# Exploring an antibody interface with a plant ARID domain

The surface this antibody covers is mostly helical. One stretch of the target displays several leucines around an arginine, and a second, distant in sequence, adds an isoleucine and a tyrosine. The target is the ARID domain of High mobility group B protein 15 from Arabidopsis thaliana. Every structure and outcome here is a computer prediction, with no binding measurement behind it.

Target sequence: VADPRLFMTSLERLHSLLGTKFMVPIIGGRDLDLHKLFVEVTSRGGINKILNERRWKEVTATFVFPPTATNASYVLRKYYFSLLNNYEQIYF

Starting antibody Fv: VH: EVQLVESGGGLVQPGGSLRLSCAASGFTFSSYLMNWVRQAPGKGLEWVSWILPRIGTTYYADSVKGRFTISRDNAKNSLSLQMNSLRDEDTAVYYCARIDILIPYSGMDVWGQGTTVTVSS VL: DIQMTQSPSSVSASVGDRVTITCRASQGISKYLAWYQQKPGKAPKFLIYAASSLESGVPSRFSGSGSGTDFTLTISSLQPEDFATYYCLQTVSRPYTFGGGTKVEIK

Predicted structure:
């Protein structure tokens, strides 16, 4: 879904349908742009392809994190799996 | 033209089994949340079950849990409801219906014509 | 489970009348409320989704309003083809639940 508002609404609905909690994560004091994260992963062929080809750092490089966010790459990947993976499987 | 067509209804004795089918056409079946809804004679509508698009997670009304199984075959554009251990209160017209969860606040926009299940001794 | 209480259970009305049907949810459902029309022997027909959005091809005399727990379907000028039973449906959480129905009859 290209429209960020439609993306966020449908993502929230999916989590409600699954019975999983949904909240926008905060990394380094800022809300994580989940739509951007989804687009950066799916434009590269999806999460499994990115991990198999060892390309996760390409995705994290598209984000600007403060120096205090020392585990941002790991945390970003963790949030993708918890929040976006099921959405990717249904809609990508 | 978007269509849903149910089949497989009939007369069955209590304790028996029946398998309902819903044939879909005119849309991308695998992208829709599919539902079964039933209506007992002279009564209102009761949701029975749904199955998520693609990944196939299922949920059931308490009244049918453990006895009914919803499934889908996305390659054949087909939704099924396996009904076991049938009871008199399962007598109803059974409808299949779709929801596009990408549409904000969407509901069941297309229904089939229904198939009738009668459970009688 | 979210209970949907629909009222009245029936209404007798004449062609041209304004008819109002209400649906109350036992807890907040945001705008996950749809309205359906059903005639005897037929499947329900989709009228309104998102509480107030008219489905394509539905006459403008139908309108919906509300959010949260209290919802209304209004037929501004009843036509002969509108005599039917009407149902609300919540799709915010499982199990999805319908209202008990409102039968609109000829006076």
């Amino acid at each position: 879904v290209a429209d960020p508002r439609l993306f966020m609404t449908s993502l929230e609905r999916l989590h409600s349908l699954l019975g999983t909690k949904f909240m926008v994560p905060i990394i380094g004091g800022r809300d994580l742009d989940l739509h951007k994260l989804f687009v950066e992963v799916t434009s590269r062929g999806g999460i499994n392809k990115i991990l198999n080809e060892r390309r996760w750092k390409e995705v994290t490089a598209t984000f600007v994190f403060p120096p205090t966010a020392t585990n941002a790459s790991y945390v970003l990947r963790k949030y993708y799996f918890s929040l976006l993976n099921n959405y990717e499987q249904i809609y990508f | 033209e978007v269509q849903l067509v149910e089949s497989g209804g009939g007369l069955v004795q209590p304790g028996g089994s029946l398998r309902l089918s819903c044939a879909a056409s005119g849309f991308t079946f695998s992208s829709y949340l599919m539902n079964w809804v039933r209506q007992a004679p002279g009564k209102g509508l009761e949701w029975v079950s749904w199955i998520l698009p693609r990944i196939g997670t299922t949920y059931y009304a308490d009244s049918v849990k453990g006895r009914f199984t919803i499934s889908r075959d996305n390659a054949k554009n087909s939704l099924s409801l396996q009904m076991n251990s049938l009871r008199d209160e399962d007598t109803a017209v059974y409808y299949c219906a779709r929801i596009d969860i990408l549409i904000p606040y969407s509901g069941m926009d297309v229904w089939g014509q229904g198939t009738t299940v009668t459970v009688s001794s | 489970d979210i209970q949907m209480t629909q009222s009245p259970s029936s209404v007798s009305a004449s062609v041209g009348d304004r008819v109002t049907i209400t649906c109350r949810a036992s807890q907040g459902i945001s705008k996950y409320l749809a309205w359906y029309q059903q005639k005897p022997g037929k499947a329900p027909k989709f009228l309104i989704y998102a509480a107030s959005s008219l489905e394509s091809g539905v006459p403008s005399r139908f309108s919906g309003s509300g959010s949260g727990t209290d919802f209304t379907l209004t037929i501004s000028s009843l036509q002969p083809e509108d005599f039917a039973t009407y149902y609300c449906l919540q799709t915010v959480s499982r199990p999805y639940t319908f209202g008990g129905g409102t039968k609109v009859e000829i006076k």

Numbering is sequential along each chain and follows no antibody scheme. Binder residues are marked heavy or light.

At the start, heavy CDR-H2 covers target Leu17, Leu18 and Ile90, while CDR-H3 reaches target Val1, Leu6, Thr9 and Tyr91. Both antibody chains meet at target Arg13.

## Heavy Leu102Phe

Heavy Leu102Phe ranks about level with the starting design. In CDR-H3, the leucine rests against target Val1 and Tyr91. The phenylalanine keeps target Tyr91 and exchanges Val1 for Tyr87 and Ile90, while neighbouring heavy Ile101 loses some packing. These gains and losses may cancel, and the starting design is kept.

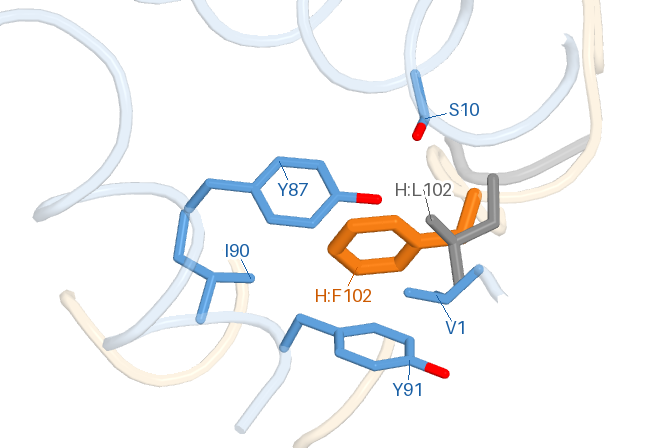
Heavy Leu102Phe, with the old side chain in gray, the new one in orange, and target residues including Val1, Tyr87, Ile90 and Tyr91 in blue. Here and below, any dashes link polar atoms that lie close in one sampled model; only those that persist from model to model count as bonds in the text.

## Light Arg94Glu

Light Arg94Glu is expected to reduce affinity greatly. This CDR-L3 arginine only grazes target Leu17, Leu18 and Gly19, and the mutant cannot be placed reliably on the target. Such light contacts do not explain so large a loss, though a negative charge may sit poorly near backbone carbonyl oxygens. The arginine stays.

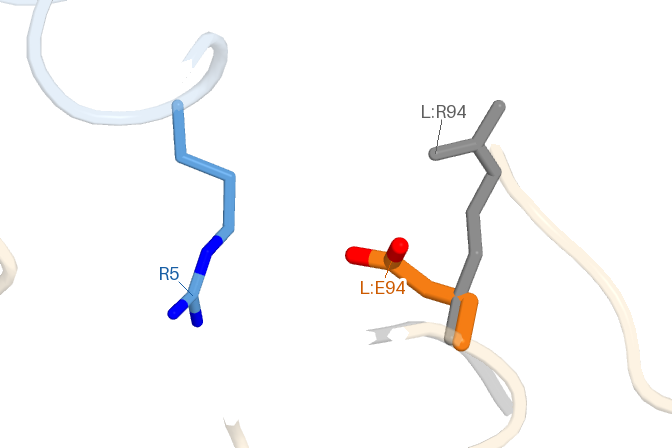
Light Arg94Glu with target Arg5, the old binder superimposed on the new pose.

## Heavy Arg54Leu

The heavy Arg54Leu mutant ranks worse than the starting design. From CDR-H2, the arginine lies against target Ile90 and hydrogen-bonds to its backbone. A leucine side chain cannot make that bond, a plausible cost, but the mutant's pose is too uncertain to interpret. The substitution is dropped.

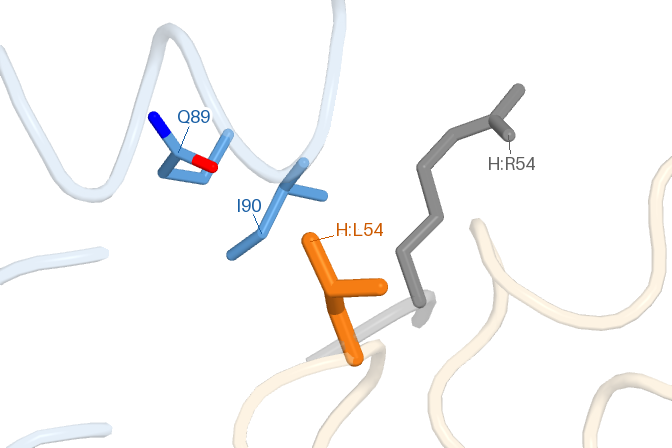
Heavy Arg54Leu beside target Gln89 and Ile90.

## Heavy Asp100Ser and heavy Ser106Asp

Together, heavy Asp100Ser and Ser106Asp are expected to hurt. The pair moves a negative charge along CDR-H3, from a position that brushes target Arg13 to one that hydrogen-bonds to it through both backbone and side chain. No dependable pose emerges, so neither substitution can be singled out, and neither is kept.

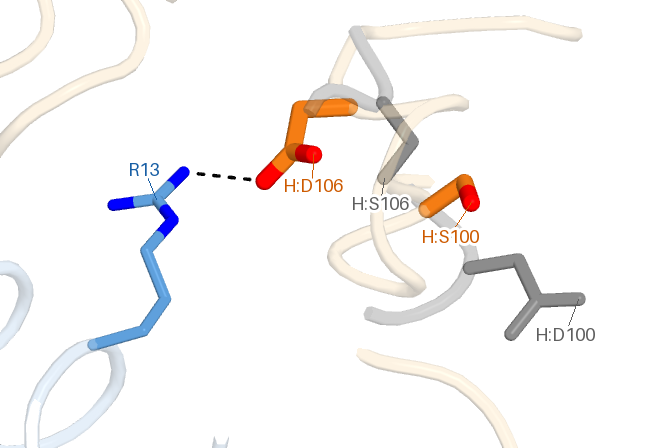
Heavy Asp100Ser and Ser106Asp with target Arg13, the old binder overlaid on the new pose.

## Heavy Ile99Asp and heavy Leu102Phe

With heavy Ile99Asp and Leu102Phe, the antibody is expected to be a much stronger binder. Heavy Ile99, in CDR-H3, hardly reaches target Arg13, whereas the aspartate forms a salt bridge with it. Light Tyr96 also gains a hydrogen bond to that arginine. Heavy Phe102 keeps the leucine's contact with target Tyr91 but loses Val1.

Because heavy Leu102Phe alone makes little difference, the gain probably comes from the aspartate, which gives the target's positive charge a partner. Some cooperation between the two remains possible. This double mutant becomes the best design so far.

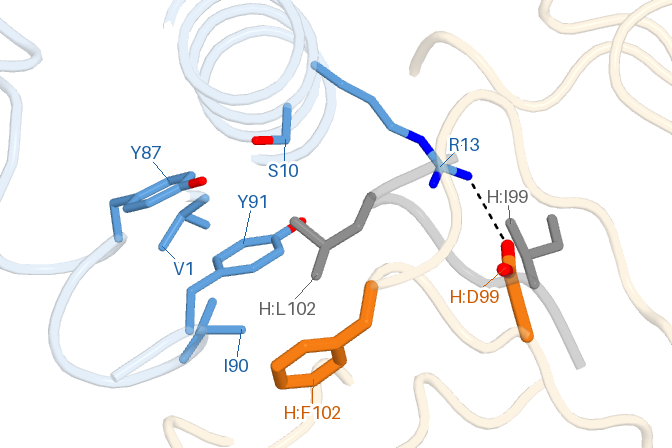
Heavy Ile99Asp and Leu102Phe among target residues including Val1, Arg13 and Tyr91.

## Heavy Tyr105Gly

By the score, heavy Tyr105Gly is inferior to the best design so far. The CDR-H3 tyrosine leans on target Thr9, while glycine makes no lasting contact. Heavy Ile101 also loses its packing against target Tyr91. Removing the ring probably costs contact surface and may loosen the loop, so the tyrosine remains.

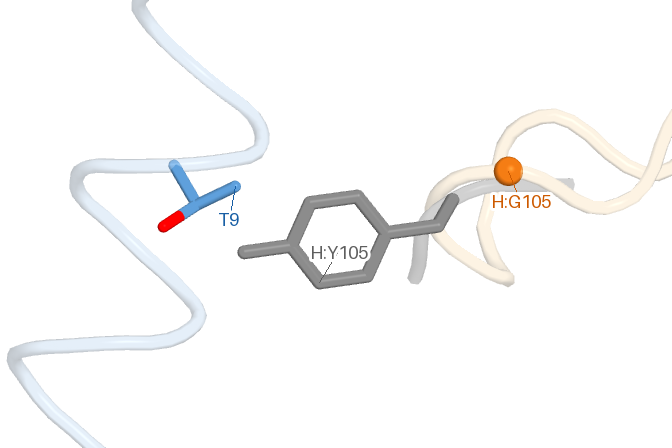
Heavy Tyr105Gly next to target Thr9.

## Heavy Asp99Gln and light Thr91Trp

Combining heavy Asp99Gln with light Thr91Trp gives a mutant that ranks far worse. The neutral glutamine loses the salt bridge to target Arg13 and finds no stable contact in its place. In CDR-L3, the tryptophan presses against that arginine, but the threonine's backbone hydrogen bond to it disappears. Lost charge, added bulk or both could be responsible. Both substitutions are discarded.

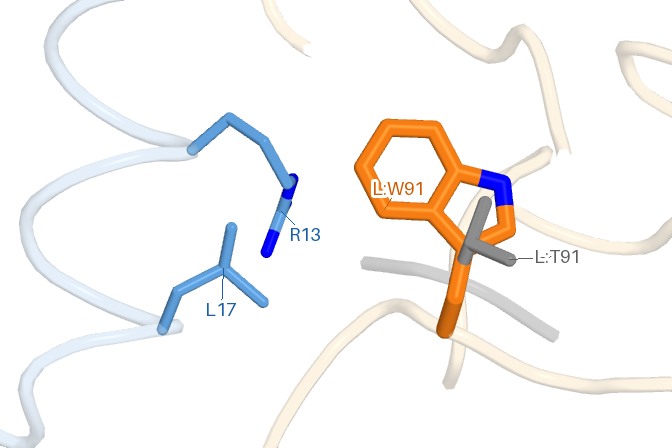
Light Thr91Trp with target Arg13 and Leu17.

## Heavy Arg54Ser

Heavy Arg54Ser is expected to give a weaker binder. Serine still touches target Ile90, but the hydrogen bond shifts from the backbone of Ile90 to that of Gln89. Since leucine also falls short here, the position may favor arginine's combination of reach, charge and hydrogen-bond donors. Arginine is retained.

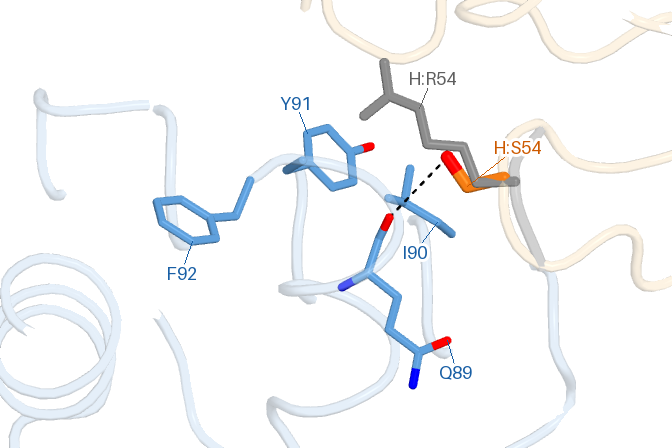
Heavy Arg54Ser alongside target Gln89, Ile90, Tyr91 and Phe92.

## Light Ser93Gln

Light Ser93Gln ranks worse than the best design so far. Either side chain at this CDR-L3 position contacts target Ser16, so the local contact offers no explanation. Farther away, packing is lost on target Leu6, Ile90 and Tyr91 while contacts grow around Leu17 and Leu18, which may reflect a shifted pose. The serine stays.

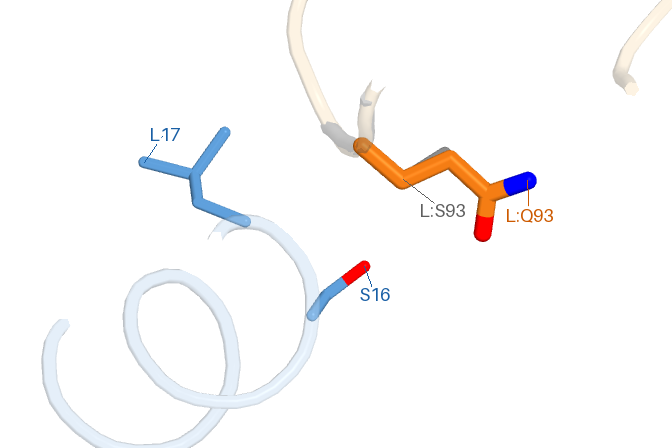
Light Ser93Gln near target Ser16 and Leu17.

## Heavy Ser106Asp

On its own, heavy Ser106Asp is expected to reduce affinity. Serine hydrogen-bonds to target Arg13, but the aspartate scarcely meets it and forms no salt bridge. A nearby opposite charge needs suitable geometry to help, and this one may also be repelled by heavy Asp99. The mutant is set aside.

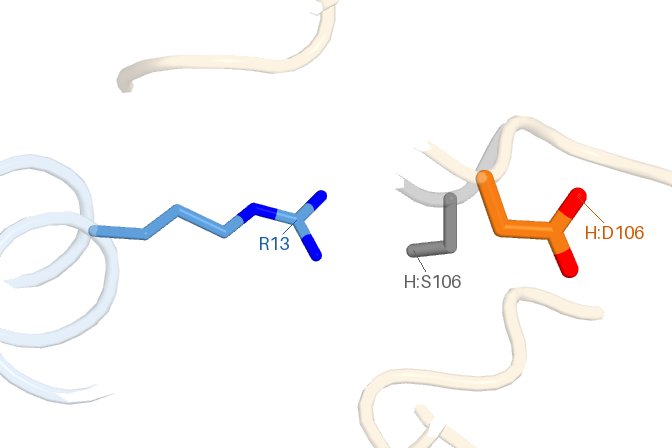
Heavy Ser106Asp with target Arg13.

## Light Tyr96Phe

Light Tyr96Phe is superior by the score. Removing the hydroxyl from this CDR-L3 residue ends its hydrogen bond to target Arg13, and the ring now sits against target Leu17. In CDR-H2, heavy Leu52, Pro53 and Arg54 gain contacts with target Leu14, Ile90 and Phe92, respectively.

With heavy Asp99 already pairing with the target arginine, nonpolar packing may be worth more here than another polar bond. The substitution joins the best design so far.

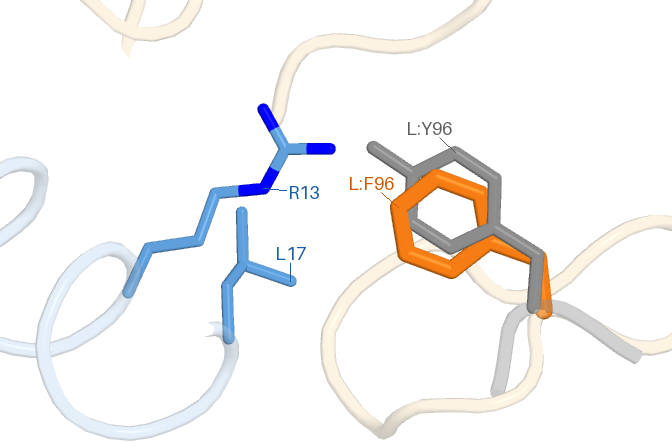
Light Tyr96Phe beside target Arg13 and Leu17.

## Heavy Phe102Trp

Heavy Phe102Trp is expected to enhance affinity. In the current design, phenylalanine touches target Tyr87, Ile90 and Tyr91. Tryptophan instead spans target Val1 and Tyr91, and heavy Ile101 regains its packing and backbone hydrogen bond with Tyr91.

The original leucine reaches the same target residues, so partners alone do not explain the gain. The broader indole ring may cover them more fully or seat the loop better. Tryptophan is carried forward.

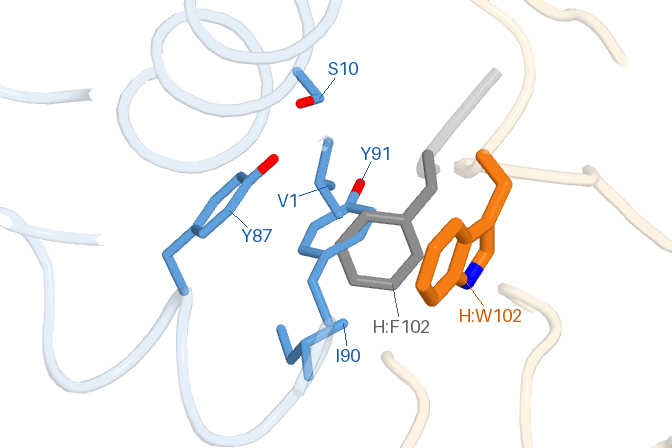
Heavy Phe102Trp with target Val1, Ser10, Tyr87, Ile90 and Tyr91.

## Light Thr91Ala

Light Thr91Ala leaves the ranking essentially unchanged. This position hydrogen-bonds to target Arg13 through its backbone, which alanine does too, and that probably explains the tolerance. Heavy Ser106 loses its bond to the same arginine at no evident net cost. The best design so far keeps threonine.

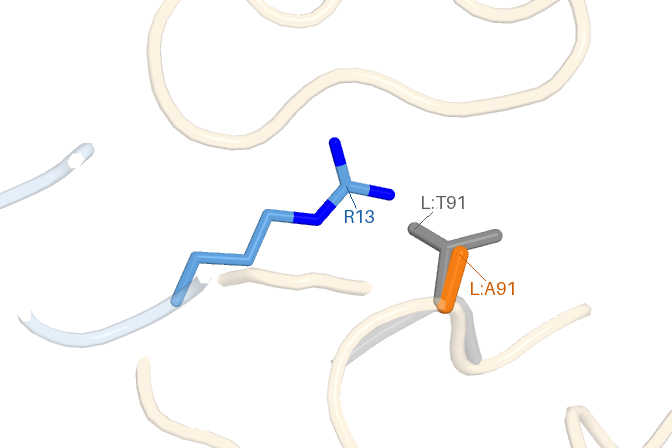
Light Thr91Ala next to target Arg13.

## Heavy Asp99Ile and heavy Trp102Leu

Heavy Asp99Ile and Trp102Leu, which restore the starting residues, are expected to hurt badly. The salt bridge to target Arg13 gives way to a glancing contact, while leucine still meets target Val1 and Tyr91. The earlier mutants suggest that the lost charge matters most, although this pair cannot separate the effects. Neither reversion is kept.

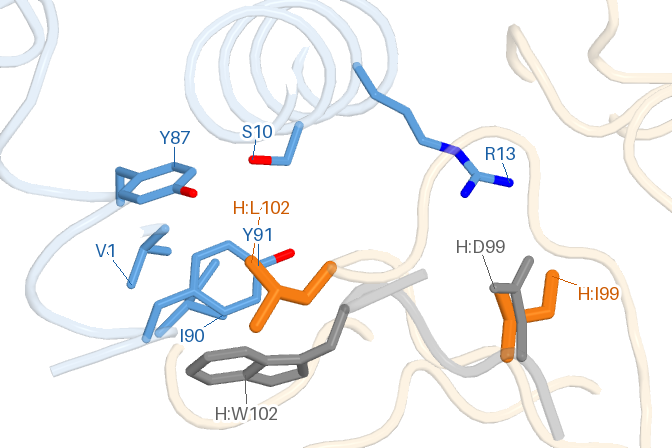
Heavy Asp99Ile and Trp102Leu among target residues including Val1, Arg13 and Tyr91.

## The final design and what the target favors

The best design overall carries heavy Ile99Asp, heavy Leu102Trp and light Tyr96Phe. It ranks far better than the start, and its interface is predicted with confidence.

Final sequence: VH: EVQLVESGGGLVQPGGSLRLSCAASGFTFSSYLMNWVRQAPGKGLEWVSWILPRIGTTYYADSVKGRFTISRDNAKNSLSLQMNSLRDEDTAVYYCARDDIWIPYSGMDVWGQGTTVTVSS VL: DIQMTQSPSSVSASVGDRVTITCRASQGISKYLAWYQQKPGKAPKFLIYAASSLESGVPSRFSGSGSGTDFTLTISSLQPEDFATYYCLQTVSRPFTFGGGTKVEIK

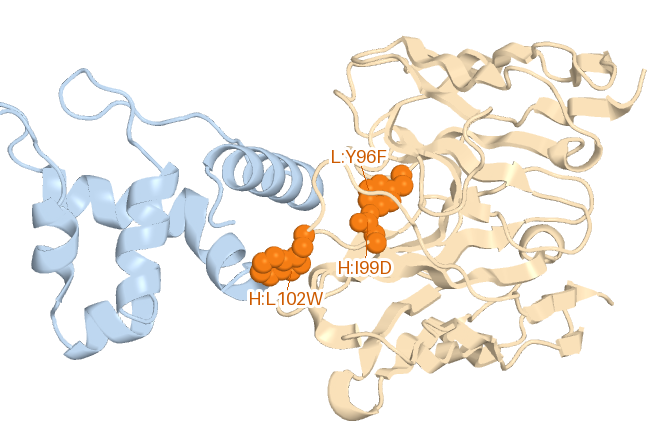
The whole final complex, with the target in pale blue, the binder in pale orange and side chains that differ from the start as orange spheres.

Above all, the predictions favor a well-placed negative charge facing target Arg13, supplied by aspartate at heavy 99. Around it, they favor serine at heavy 106 and accept threonine or alanine at light 91, where the backbone makes the bond.

On the nonpolar surface, they favor phenylalanine at light 96 against target Leu17, tryptophan at heavy 102 against Val1 and Tyr91, and tyrosine at heavy 105 against Thr9. Heavy Trp50, Leu52 and Ile55 add packing, though no substitutions test them. Arginine is preferred at heavy 54, beside target Gln89 and Ile90, and at light 94, which finally hydrogen-bonds to the backbone of target Leu17 and Leu18.

The predictions argue against removing the charge at heavy 99, placing an acid at light 94 or heavy 106, shortening heavy Arg54 to leucine or serine, cutting heavy Tyr105 back to glycine, or lengthening light Ser93 to glutamine.